# Editing an antibody against a GNAT family acyltransferase

The surface this antibody covers is a patchwork of strands, loops and the end of a helix, where aromatic and aliphatic side chains sit alongside polar and acidic ones. It belongs to a predicted GNAT family N-acyltransferase from *Ignavigranum ruoffiae*.

Target sequence: MNVSVSFGDQSPIYQDARSIRQTVFVKEQGIDPDIEWDQLDGESYHFVAYLDQTPVATCRLHLDANSSRAHLQRFAVKLEARQQSVGRALLTQMEAWAKDQGIDYIYLSAQQSALPFYLKSNYRQSKEPTFIEAGILHQNLYKSLT

The binder is an antibody Fv, with a heavy chain (HC) and a light chain (LC).

Starting design: VH: EVQLVESGGGLVKPGGSLKLSCTASGFTFSNFAMSWVRQTPEKRLEWVAFINARGSIKYYPDTVKGRFTISRDNAENTLYLQMSSLKSEDTAIYYCARLRVGLLLYWGLGTTLTVSS VL: DIQMTQSPSSLSASLGGRVTITCKASQDIFQFVAWYQHKPGKGPRLLIHYTSQLQPGIPSRFSGSGSGRDYSFSISNLEPEDVATYYCLQFYKRRSFGAGTKLELK

Computed backbone of the complex, before any changes:
């Protein structure tokens, strides 16, 4: 498995990330395209995992303007690549890249169904209360990259 | 305005030690990763140390690993480079630089280290 | 380690002219390239980040492009203040600089 990273919305890597997000979030999960395509892609880092040159998983990091913190968003694994440890490998390699760049804190809002995945990867629950968005329960999570 | 001021350079014999300092002002020092970069007499730029914002992650190239130690004091807004087992090829102007995602965005004016017998 | 091969090592050009400097990486760096200007007695100045994005306050006569392993930096309408040494930097994996290009005016 190979993971590639790019910045912004003008790269072949971003086009692969966009295709995965279209398949997983828009088509499979039915997320409104106006919500999915939120205009942050041009200022974010996009990661794509490849199996035999086929793009199978993606995630996005959006950096805080005045700190070494980053927001993890849009984490998606295509159906045919699930249960092959692709998601955990992508997360681990993204974290290694972030550390090398001087990012030392990652935060996200996880749907309830994704909590076990992030907790197994040593993300911690925030003390903030859970919340509901679009009918789905969410939990704020974080990890220090020490 | 962002300011980075290096100090502590000088003349040192081979095998000697020296500690450089960099005082930061005009920004929240504890929010940013920092690096030391040197310019050799041949005018090459070499990255020589990296430290993350809280000081828990440090990286060095093989040329200085084991001989140089980067550190920071976030309460005093100061970055350090402890150098030991100095060699003539360590002769350079040393700059401290503020990082944003790998980019060396702001640099000091530099301090000169000369290693000679 | 990712090596950046910068060429040429020096340039001489006329006022108002155009110059181009290239950097070739030892592996794909996915446009994680920056360009710096360095004048004696000053710290280096970032001109361009992420291949082509000008820093605030940098004149539009500076430009950058490239992809894969091959990257270029150009200065048009050369002015006396452009006399400097220019460096590429890759920041895809750790950091490494090109060897530099000294620009002089005829």
């Amino acid at each position: 498995m190979n993971v590639s990273v790019s910045f912004g919305d003008q790269s072949p890597i971003y086009q692969d990330a966009r295709s995965i997000r279209q398949t997983v979030f828009v088509k499979e999960q039915g997320i409104d395209p106006d919500i999915e395509w939120d205009q942050l892609d041009g200022e974010s880092y996009h990661f794509v995992a490849y199996l035999d040159q086929t793009p199978v998983a993606t995630c996005r990091l959006h950096l805080d303007a005045n700190s070494s913190r980053a927001h993890l968003q849009r984490f998606a694994v295509k159906l045919e690549a699930r249960q092959q440890s692709v998601g955990r490998a992508l997360l681990t390699q993204m974290e290694a890249w972030a550390k090398d760049q001087g990012i030392d804190y990652i935060y996200l809002s996880a749907q309830q169904s994704a909590l076990p995945f992030y907790l197994k990867s040593n993300y911690r629950q925030s003390k903030e209360p859970t919340f509901i968005e679009a009918g789905i329960l969410h939990q704020n999570l974080y990890k220090s990259l020490t | 305005e962002v300011q980075l001021v290096e100090s502590g350079g000088g003349l040192v014999k081979p095998g000697g030690s020296l500690k450089l300092s960099c005082t930061a002002s005009g920004f929240t020092f504890s929010n940013f990763a920092m690096s030391w970069v040197r310019q050799t007499p041949e005018k090459r730029l070499e990255w020589v140390a990296f430290i993350n914002a809280r000081g828990s992650i440090k990286y060095y190239p093989d040329t200085v690993k084991g001989r140089f130690t980067i550190s920071r004091d976030n309460a005093e807004n100061t970055l350090y480079l402890q150098m030991s087992s100095l060699k003539s090829e360590d002769t350079a102007i040393y700059y401290c630089a503020r990082l944003r995602v790998g980019l060396l965005l702001y640099w000091g004016l530099g301090t000169t280290l000369t290693v000679s017998s | 380690d990712i090596q950046m091969t910068q060429s040429p090592s020096s340039l001489s050009a006329s006022l108002g002219g155009r110059v181009t400097i290239t950097c070739k990486a030892s592996q794909d760096i996915f446009q994680f390239v920056a360009w710096y200007q360095h004048k004696p007695g000053k710290g280096p100045r970032l001109l361009i980040h992420y291949t082509s994005q000008l820093q605030p306050g940098i004149p539009s006569r500076f430009s950058g492009s490239g992809s894969g392993r091959d990257y270029s930096f150009s200065i048009s309408n050369l002015e006396p203040e452009d006399v400097a040494t220019y460096y590429c930097l890759q920041f895809y994996k750790r950091r490494s600089f090109g060897a530099g290009t000294k620009l002089e005016l005829k």

Residues are numbered sequentially along each chain, without an antibody numbering scheme. Each trial edits the best design so far, called the incumbent. All structures and binding outcomes here come from computation, not measurement.

## LC p.Gln53Asn

Would you expect LC p.Gln53Asn to destabilise the complex? No, its predicted stability stays about the same.

LC Gln53, in CDR-L2, rests against the target's Phe7. Asparagine keeps the amide but is a carbon shorter, and it only grazes the ring. That contact seems to contribute little, and the starting design remains the incumbent.

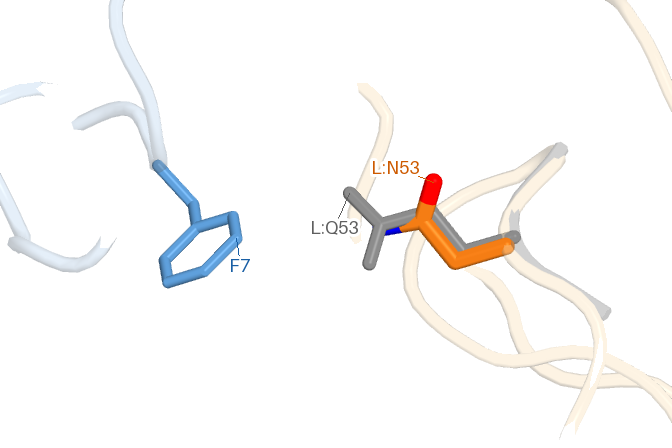
LC p.Gln53Asn beside target Phe7, with the old side chain in gray, the new one in orange and the target in blue. Only one of the repeated predictions is pictured each time, with dashes for its possible hydrogen bonds; the text follows the consensus of the predictions, so the two can differ.

## HC p.Phe50Gly and p.Arg100Lys

Do HC p.Phe50Gly and p.Arg100Lys undermine what the incumbent already does well? Yes, they are predicted to undermine it severely.

HC Phe50, in CDR-H2, lies against the target's Gly102, while HC Arg100, in CDR-H3, just brushes target Asp64 and Ala65. The edited binder cannot be placed reliably, so its contacts are unknown. Removing a whole ring is chemically more drastic than exchanging positive side chains, but this trial cannot divide the blame. Neither edit is kept.

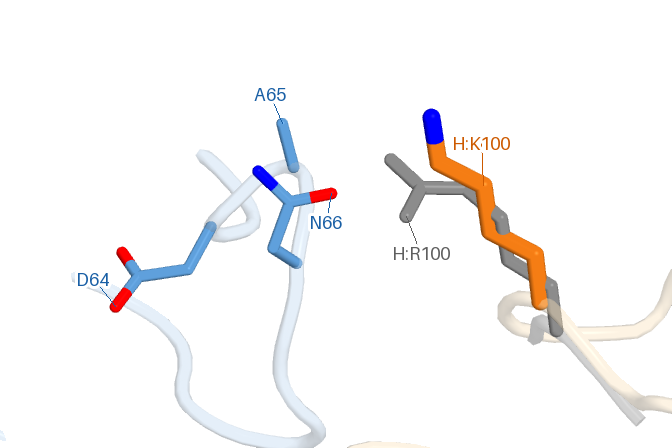
HC p.Arg100Lys near target Asp64, Ala65 and Asn66.

## HC p.Phe50Ile

Compared with the incumbent, does the HC p.Phe50Ile version bind better? No, predicted binding declines.

The target's Gly102 has no side chain, which lets a flat ring like that of HC Phe50 come close to its backbone. Isoleucine is also hydrophobic, but it is branched, and it yields no dependable model of the complex. The position probably needs the ring's shape or reach, so phenylalanine stays.

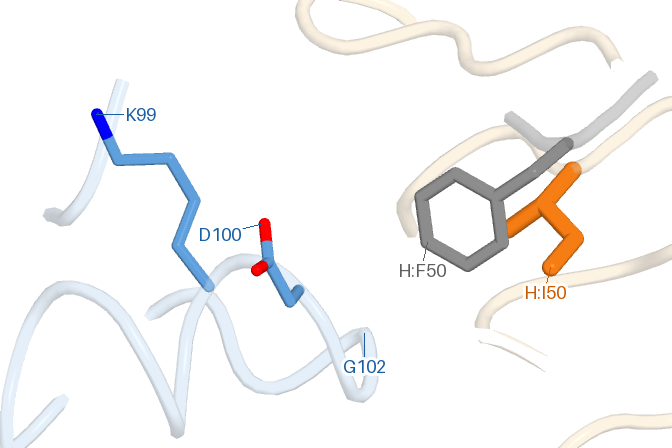
HC p.Phe50Ile with target Lys99, Asp100 and Gly102.

## LC p.Phe32Asn

Is binding preserved, improved or reduced following LC p.Phe32Asn? Reduced, according to the prediction.

LC Phe32, in CDR-L1, nestles among the target's Val5, Ser6, Tyr45 and Trp97. A small, polar amide is probably a poor substitute for a ring on this largely hydrophobic patch, although the edited complex is too uncertain to inspect. The edit is dropped.

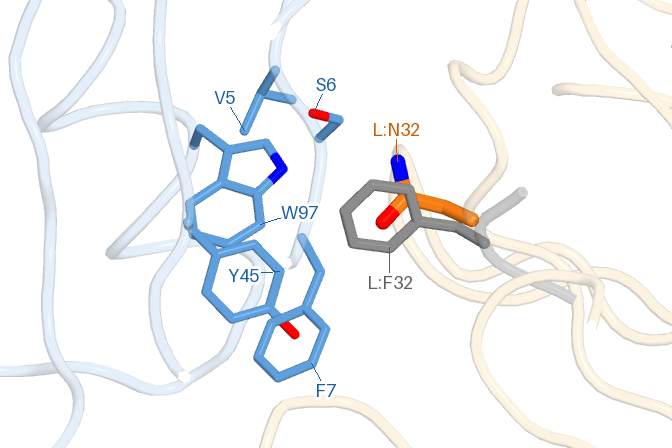
LC p.Phe32Asn among target Val5, Ser6, Phe7, Tyr45 and Trp97.

## HC p.Gly102Arg

With HC p.Gly102Arg, would the binder hold the target more firmly? Yes, a firmer hold is predicted.

HC Gly102, in CDR-H3, hydrogen bonds to the target's Gln101 through its backbone. Arginine uses its side chain instead, both bonding to Gln101 and lying against it. Elsewhere, HC Asn31 trades a bond to target Ser68 for added contact with Asn66 and Ser67, while HC Ile57 leaves target Lys99 and HC Val101 leaves target Leu63.

The gain may come from a long side chain covering surface that glycine leaves bare. This design becomes the incumbent.

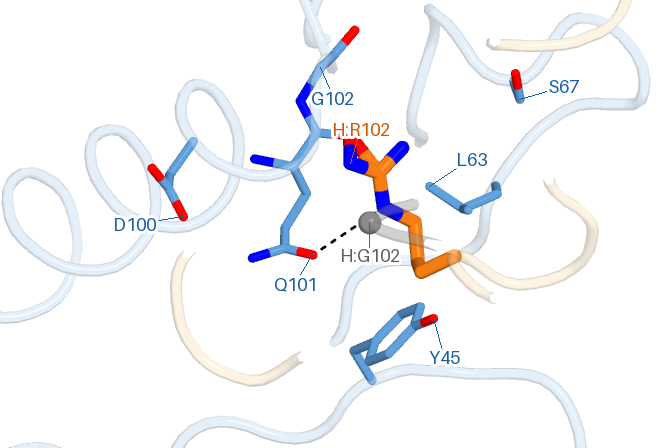
HC p.Gly102Arg with target Tyr45, Leu63 and Gln101.

## HC p.Arg102Ser

Would you expect HC p.Arg102Ser to destabilise the complex? Yes, the prediction is a large loss of stability.

Serine can form hydrogen bonds, but it lacks the long chain that HC Arg102 lays against target Gln101. No trustworthy binding arrangement emerges. The likely lesson is that polarity alone cannot replace reach and packing here. Arginine is retained.

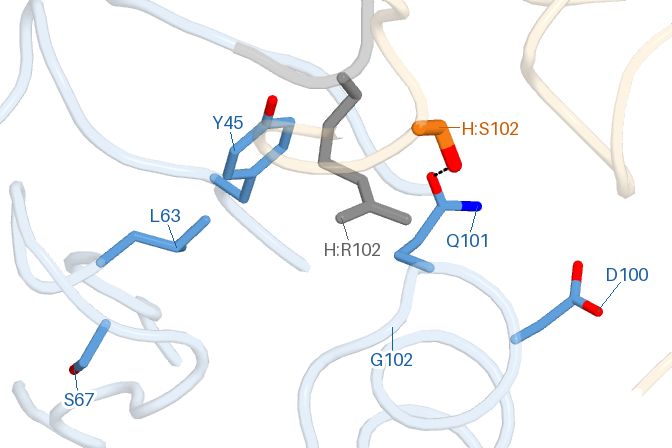
HC p.Arg102Ser with target Tyr45, Leu63 and Gln101.

## HC p.Arg54Met

Does HC p.Arg54Met undercut the incumbent's strengths? Yes, predicted binding falls sharply.

HC Arg54, in CDR-H2, forms a salt bridge with the target's Asp104. Methionine is also long and flexible but carries no charge, and with it the binder's position becomes uncertain. This suggests that the charge pairing matters, and the edit is discarded.

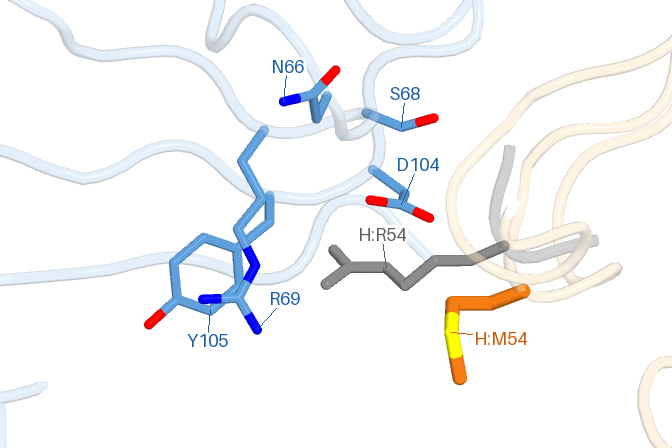
HC p.Arg54Met near target Ser68, Asp104 and Tyr105.

## HC p.Asn31Asp and p.Arg102Leu

Set beside the incumbent, does the version with HC p.Asn31Asp and p.Arg102Leu bind better? Yes, computed binding improves.

In CDR-H1, HC Asn31 touches target Ala65 and Asn66 and bonds through its backbone to Ser67, whereas aspartate only skims that loop. HC Leu102 gives up arginine's hydrogen bond to target Gln101 but still lies against it, and also reaches Tyr45, Leu63 and Trp97. Next door, HC Val101 exchanges target Phe7 for Leu63.

Leucine plausibly suits these hydrophobic neighbours better than a charged group does, but neither edit is tested alone, so the credit belongs to the pair. Both enter the new incumbent.

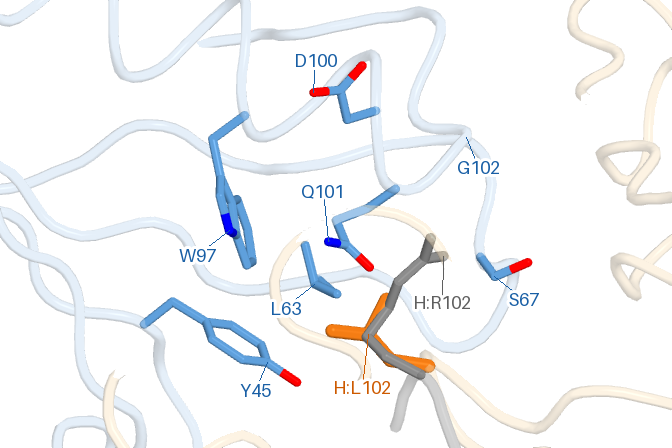
HC p.Arg102Leu with target Tyr45, Leu63, Trp97 and Gln101.

## HC p.Phe32Tyr

Does HC p.Phe32Tyr leave binding preserved, improved or reduced? Predicted binding is preserved.

HC Phe32, in CDR-H1, has no consistent contact with the target. Tyrosine adds a hydroxyl, hydrogen bonds to target Asn66 and leans against it. The new bond may merely replace bonds that both groups would otherwise make with water. The incumbent is unchanged.

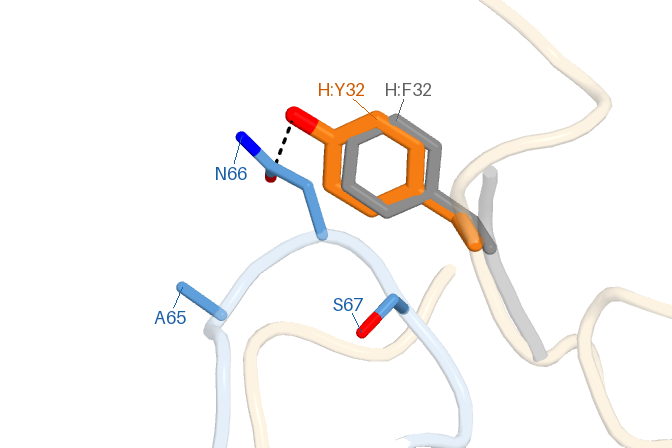
HC p.Phe32Tyr beside target Ala65, Asn66 and Ser67.

## HC p.Ala53Gly and LC p.Tyr92Phe

Given HC p.Ala53Gly and LC p.Tyr92Phe, would the binder grip more firmly? No, it is expected to grip about as firmly as before.

HC position 53, in CDR-H2, bonds to target Ser68 through its backbone, which glycine also does. In CDR-L3, LC Phe92 keeps tyrosine's contact with target Val5 and its backbone bond to Gln101, but not the one to Trp97. Meanwhile, HC Asp31 gains a backbone bond to target Ser67, and HC Leu102 parts from target Leu63.

The missing methyl and hydroxyl look dispensable, though opposing effects could be cancelling. Neither edit is carried forward.

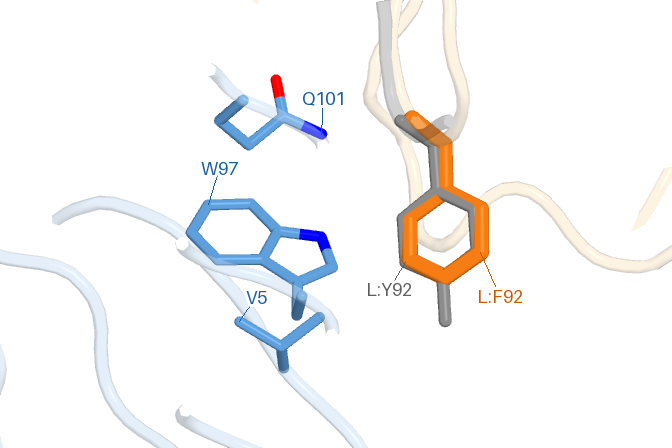
LC p.Tyr92Phe with target Val5, Trp97 and Gln101.

## HC p.Ile57Gln

Should we expect HC p.Ile57Gln to destabilise the complex? Yes, the modelled complex is far less stable.

HC Ile57, in CDR-H2, sits against the target's Gly102, Asp104 and Thr146. Those neighbours might seem to invite a polar partner, yet glutamine leaves the binder without a credible placement. A compact, hydrophobic side chain probably fits here better than a flexible amide. Isoleucine stays.

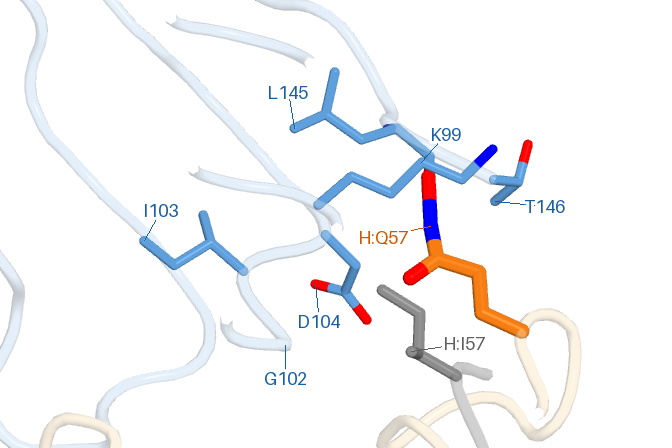
HC p.Ile57Gln near target Gly102, Asp104 and Thr146.

## HC p.Ser56Asn

Does HC p.Ser56Asn undermine the incumbent's hold? Yes, the predicted hold is much weaker.

HC Ser56, in CDR-H2, hydrogen bonds to the target's Asp104. Asparagine makes only glancing contact with Asp104 and Thr146, and nearby HC Asn52 loses its bond to the backbone of target Gly102. The larger side chain may disturb how the whole loop sits. The edit is not kept.

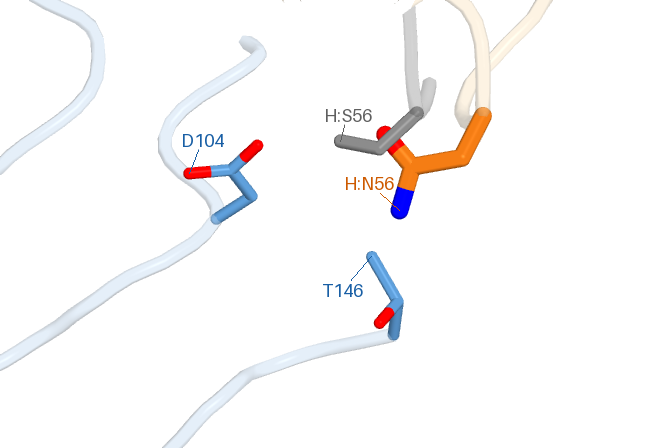
HC p.Ser56Asn beside target Asp104 and Thr146.

## HC p.Ala53Leu

Does the HC p.Ala53Leu version improve on the incumbent's binding? No, computed binding declines steeply.

Leucine presses against target Ser68 in place of alanine's backbone hydrogen bond, and HC Ser56 picks up contact with target Thr146. However, HC Asn52 loses both its bond to target Gly102 and its packing there. Since glycine is tolerated in the earlier paired trial, bulk is the likely problem. Alanine remains.

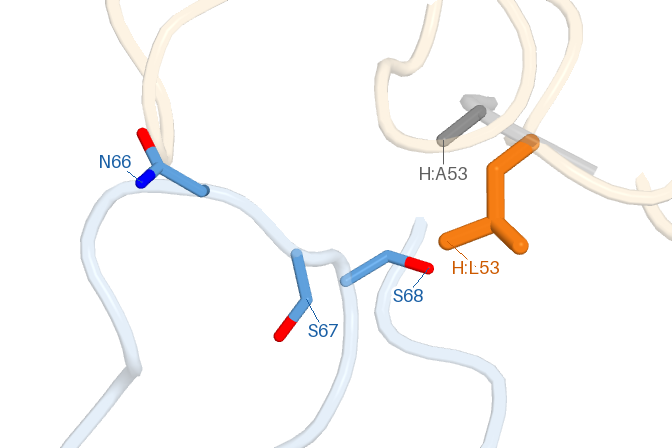
HC p.Ala53Leu with target Asn66, Ser67 and Ser68.

## HC p.Leu99Ser

Is binding preserved, improved or reduced after HC p.Leu99Ser? It is predicted to be greatly improved.

Neither leucine nor serine at this CDR-H3 position makes lasting contact with the target, so direct contacts do not explain the result. The changes lie elsewhere. HC Arg100 now meets target Leu63, while HC Val101 and Leu102 withdraw from it, and HC Leu102 also leaves target Tyr45. HC Asp31 gains contact with target Ala65 and a backbone bond to Ser67.

A smaller, polar residue may let CDR-H3 settle into a more favourable shape. This design becomes the incumbent.

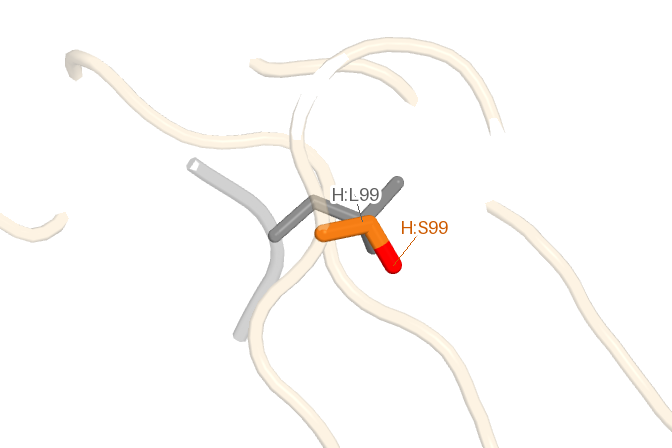
HC p.Leu99Ser, with no target residue close enough to be drawn.

## HC p.Ser56Ala

If it carried HC p.Ser56Ala, would the binder hold on more firmly? No, the predicted hold is about the same.

Alanine loses serine's hydrogen bond to target Asp104 and rests against that residue instead. Alongside the asparagine result, this suggests that small size matters more here than the hydroxyl. The incumbent keeps serine.

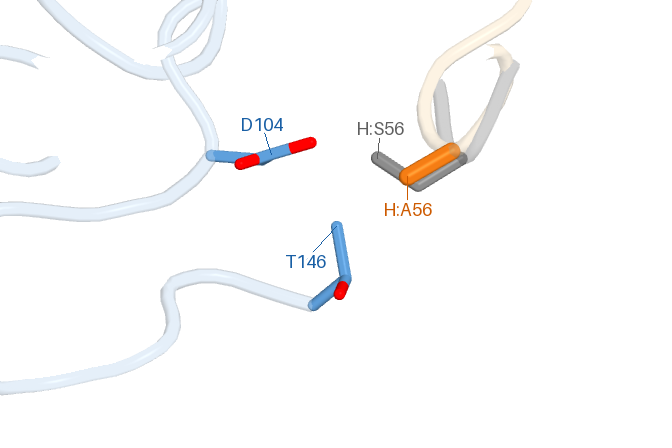
HC p.Ser56Ala beside target Asp104 and Thr146.

## The resulting design: HC p.Asn31Asp, p.Leu99Ser and p.Gly102Leu

The best design overall differs from the start by these HC edits, with position 102 reaching leucine by way of arginine. It is predicted to bind far better than the starting design, and its interface is modelled with confidence.

Final design: VH: EVQLVESGGGLVKPGGSLKLSCTASGFTFSDFAMSWVRQTPEKRLEWVAFINARGSIKYYPDTVKGRFTISRDNAENTLYLQMSSLKSEDTAIYYCARSRVLLLLYWGLGTTLTVSS VL: DIQMTQSPSSLSASLGGRVTITCKASQDIFQFVAWYQHKPGKGPRLLIHYTSQLQPGIPSRFSGSGSGRDYSFSISNLEPEDVATYYCLQFYKRRSFGAGTKLELK

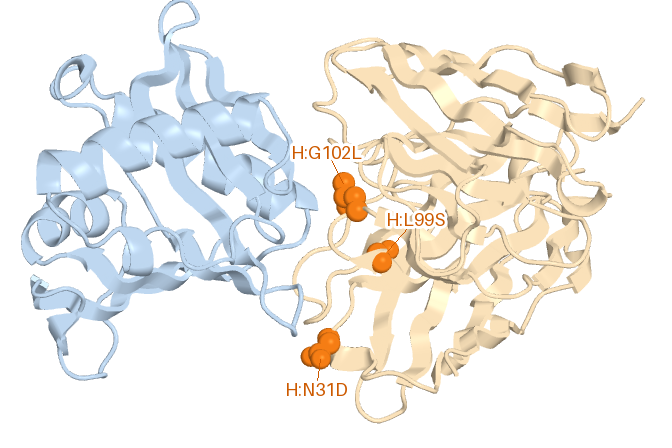
The whole final complex, with the target in pale blue, the binder in pale orange and the side chains that differ from the start as orange spheres.

## What this target wants from a binder

The predictions favour aromatic rings at LC position 32, against the target's Val5, Tyr45 and Trp97, and at HC position 50, against the target's Gly102. Around target Asp104, they favour a positive charge at HC position 54, a compact hydrophobic side chain at 57, and small residues at 53 and 56, which seem to let HC Asn52 stay on the target's backbone.

In CDR-H3, they favour a side chain at HC position 102 large enough to pack against target Gln101. Leucine does best, though it arrives together with HC Asp31. They also strongly prefer serine to leucine at HC position 99, a reminder to look beyond residues that touch the target.

The edits to avoid, by these predictions, are those that remove either ring, neutralise HC Arg54, crowd CDR-H2, or put glutamine at HC position 57 or serine at HC position 102. An individual hydrogen bond is a poor guide, since adding one at HC position 32 or removing one at HC position 56 leaves predicted binding about where it was.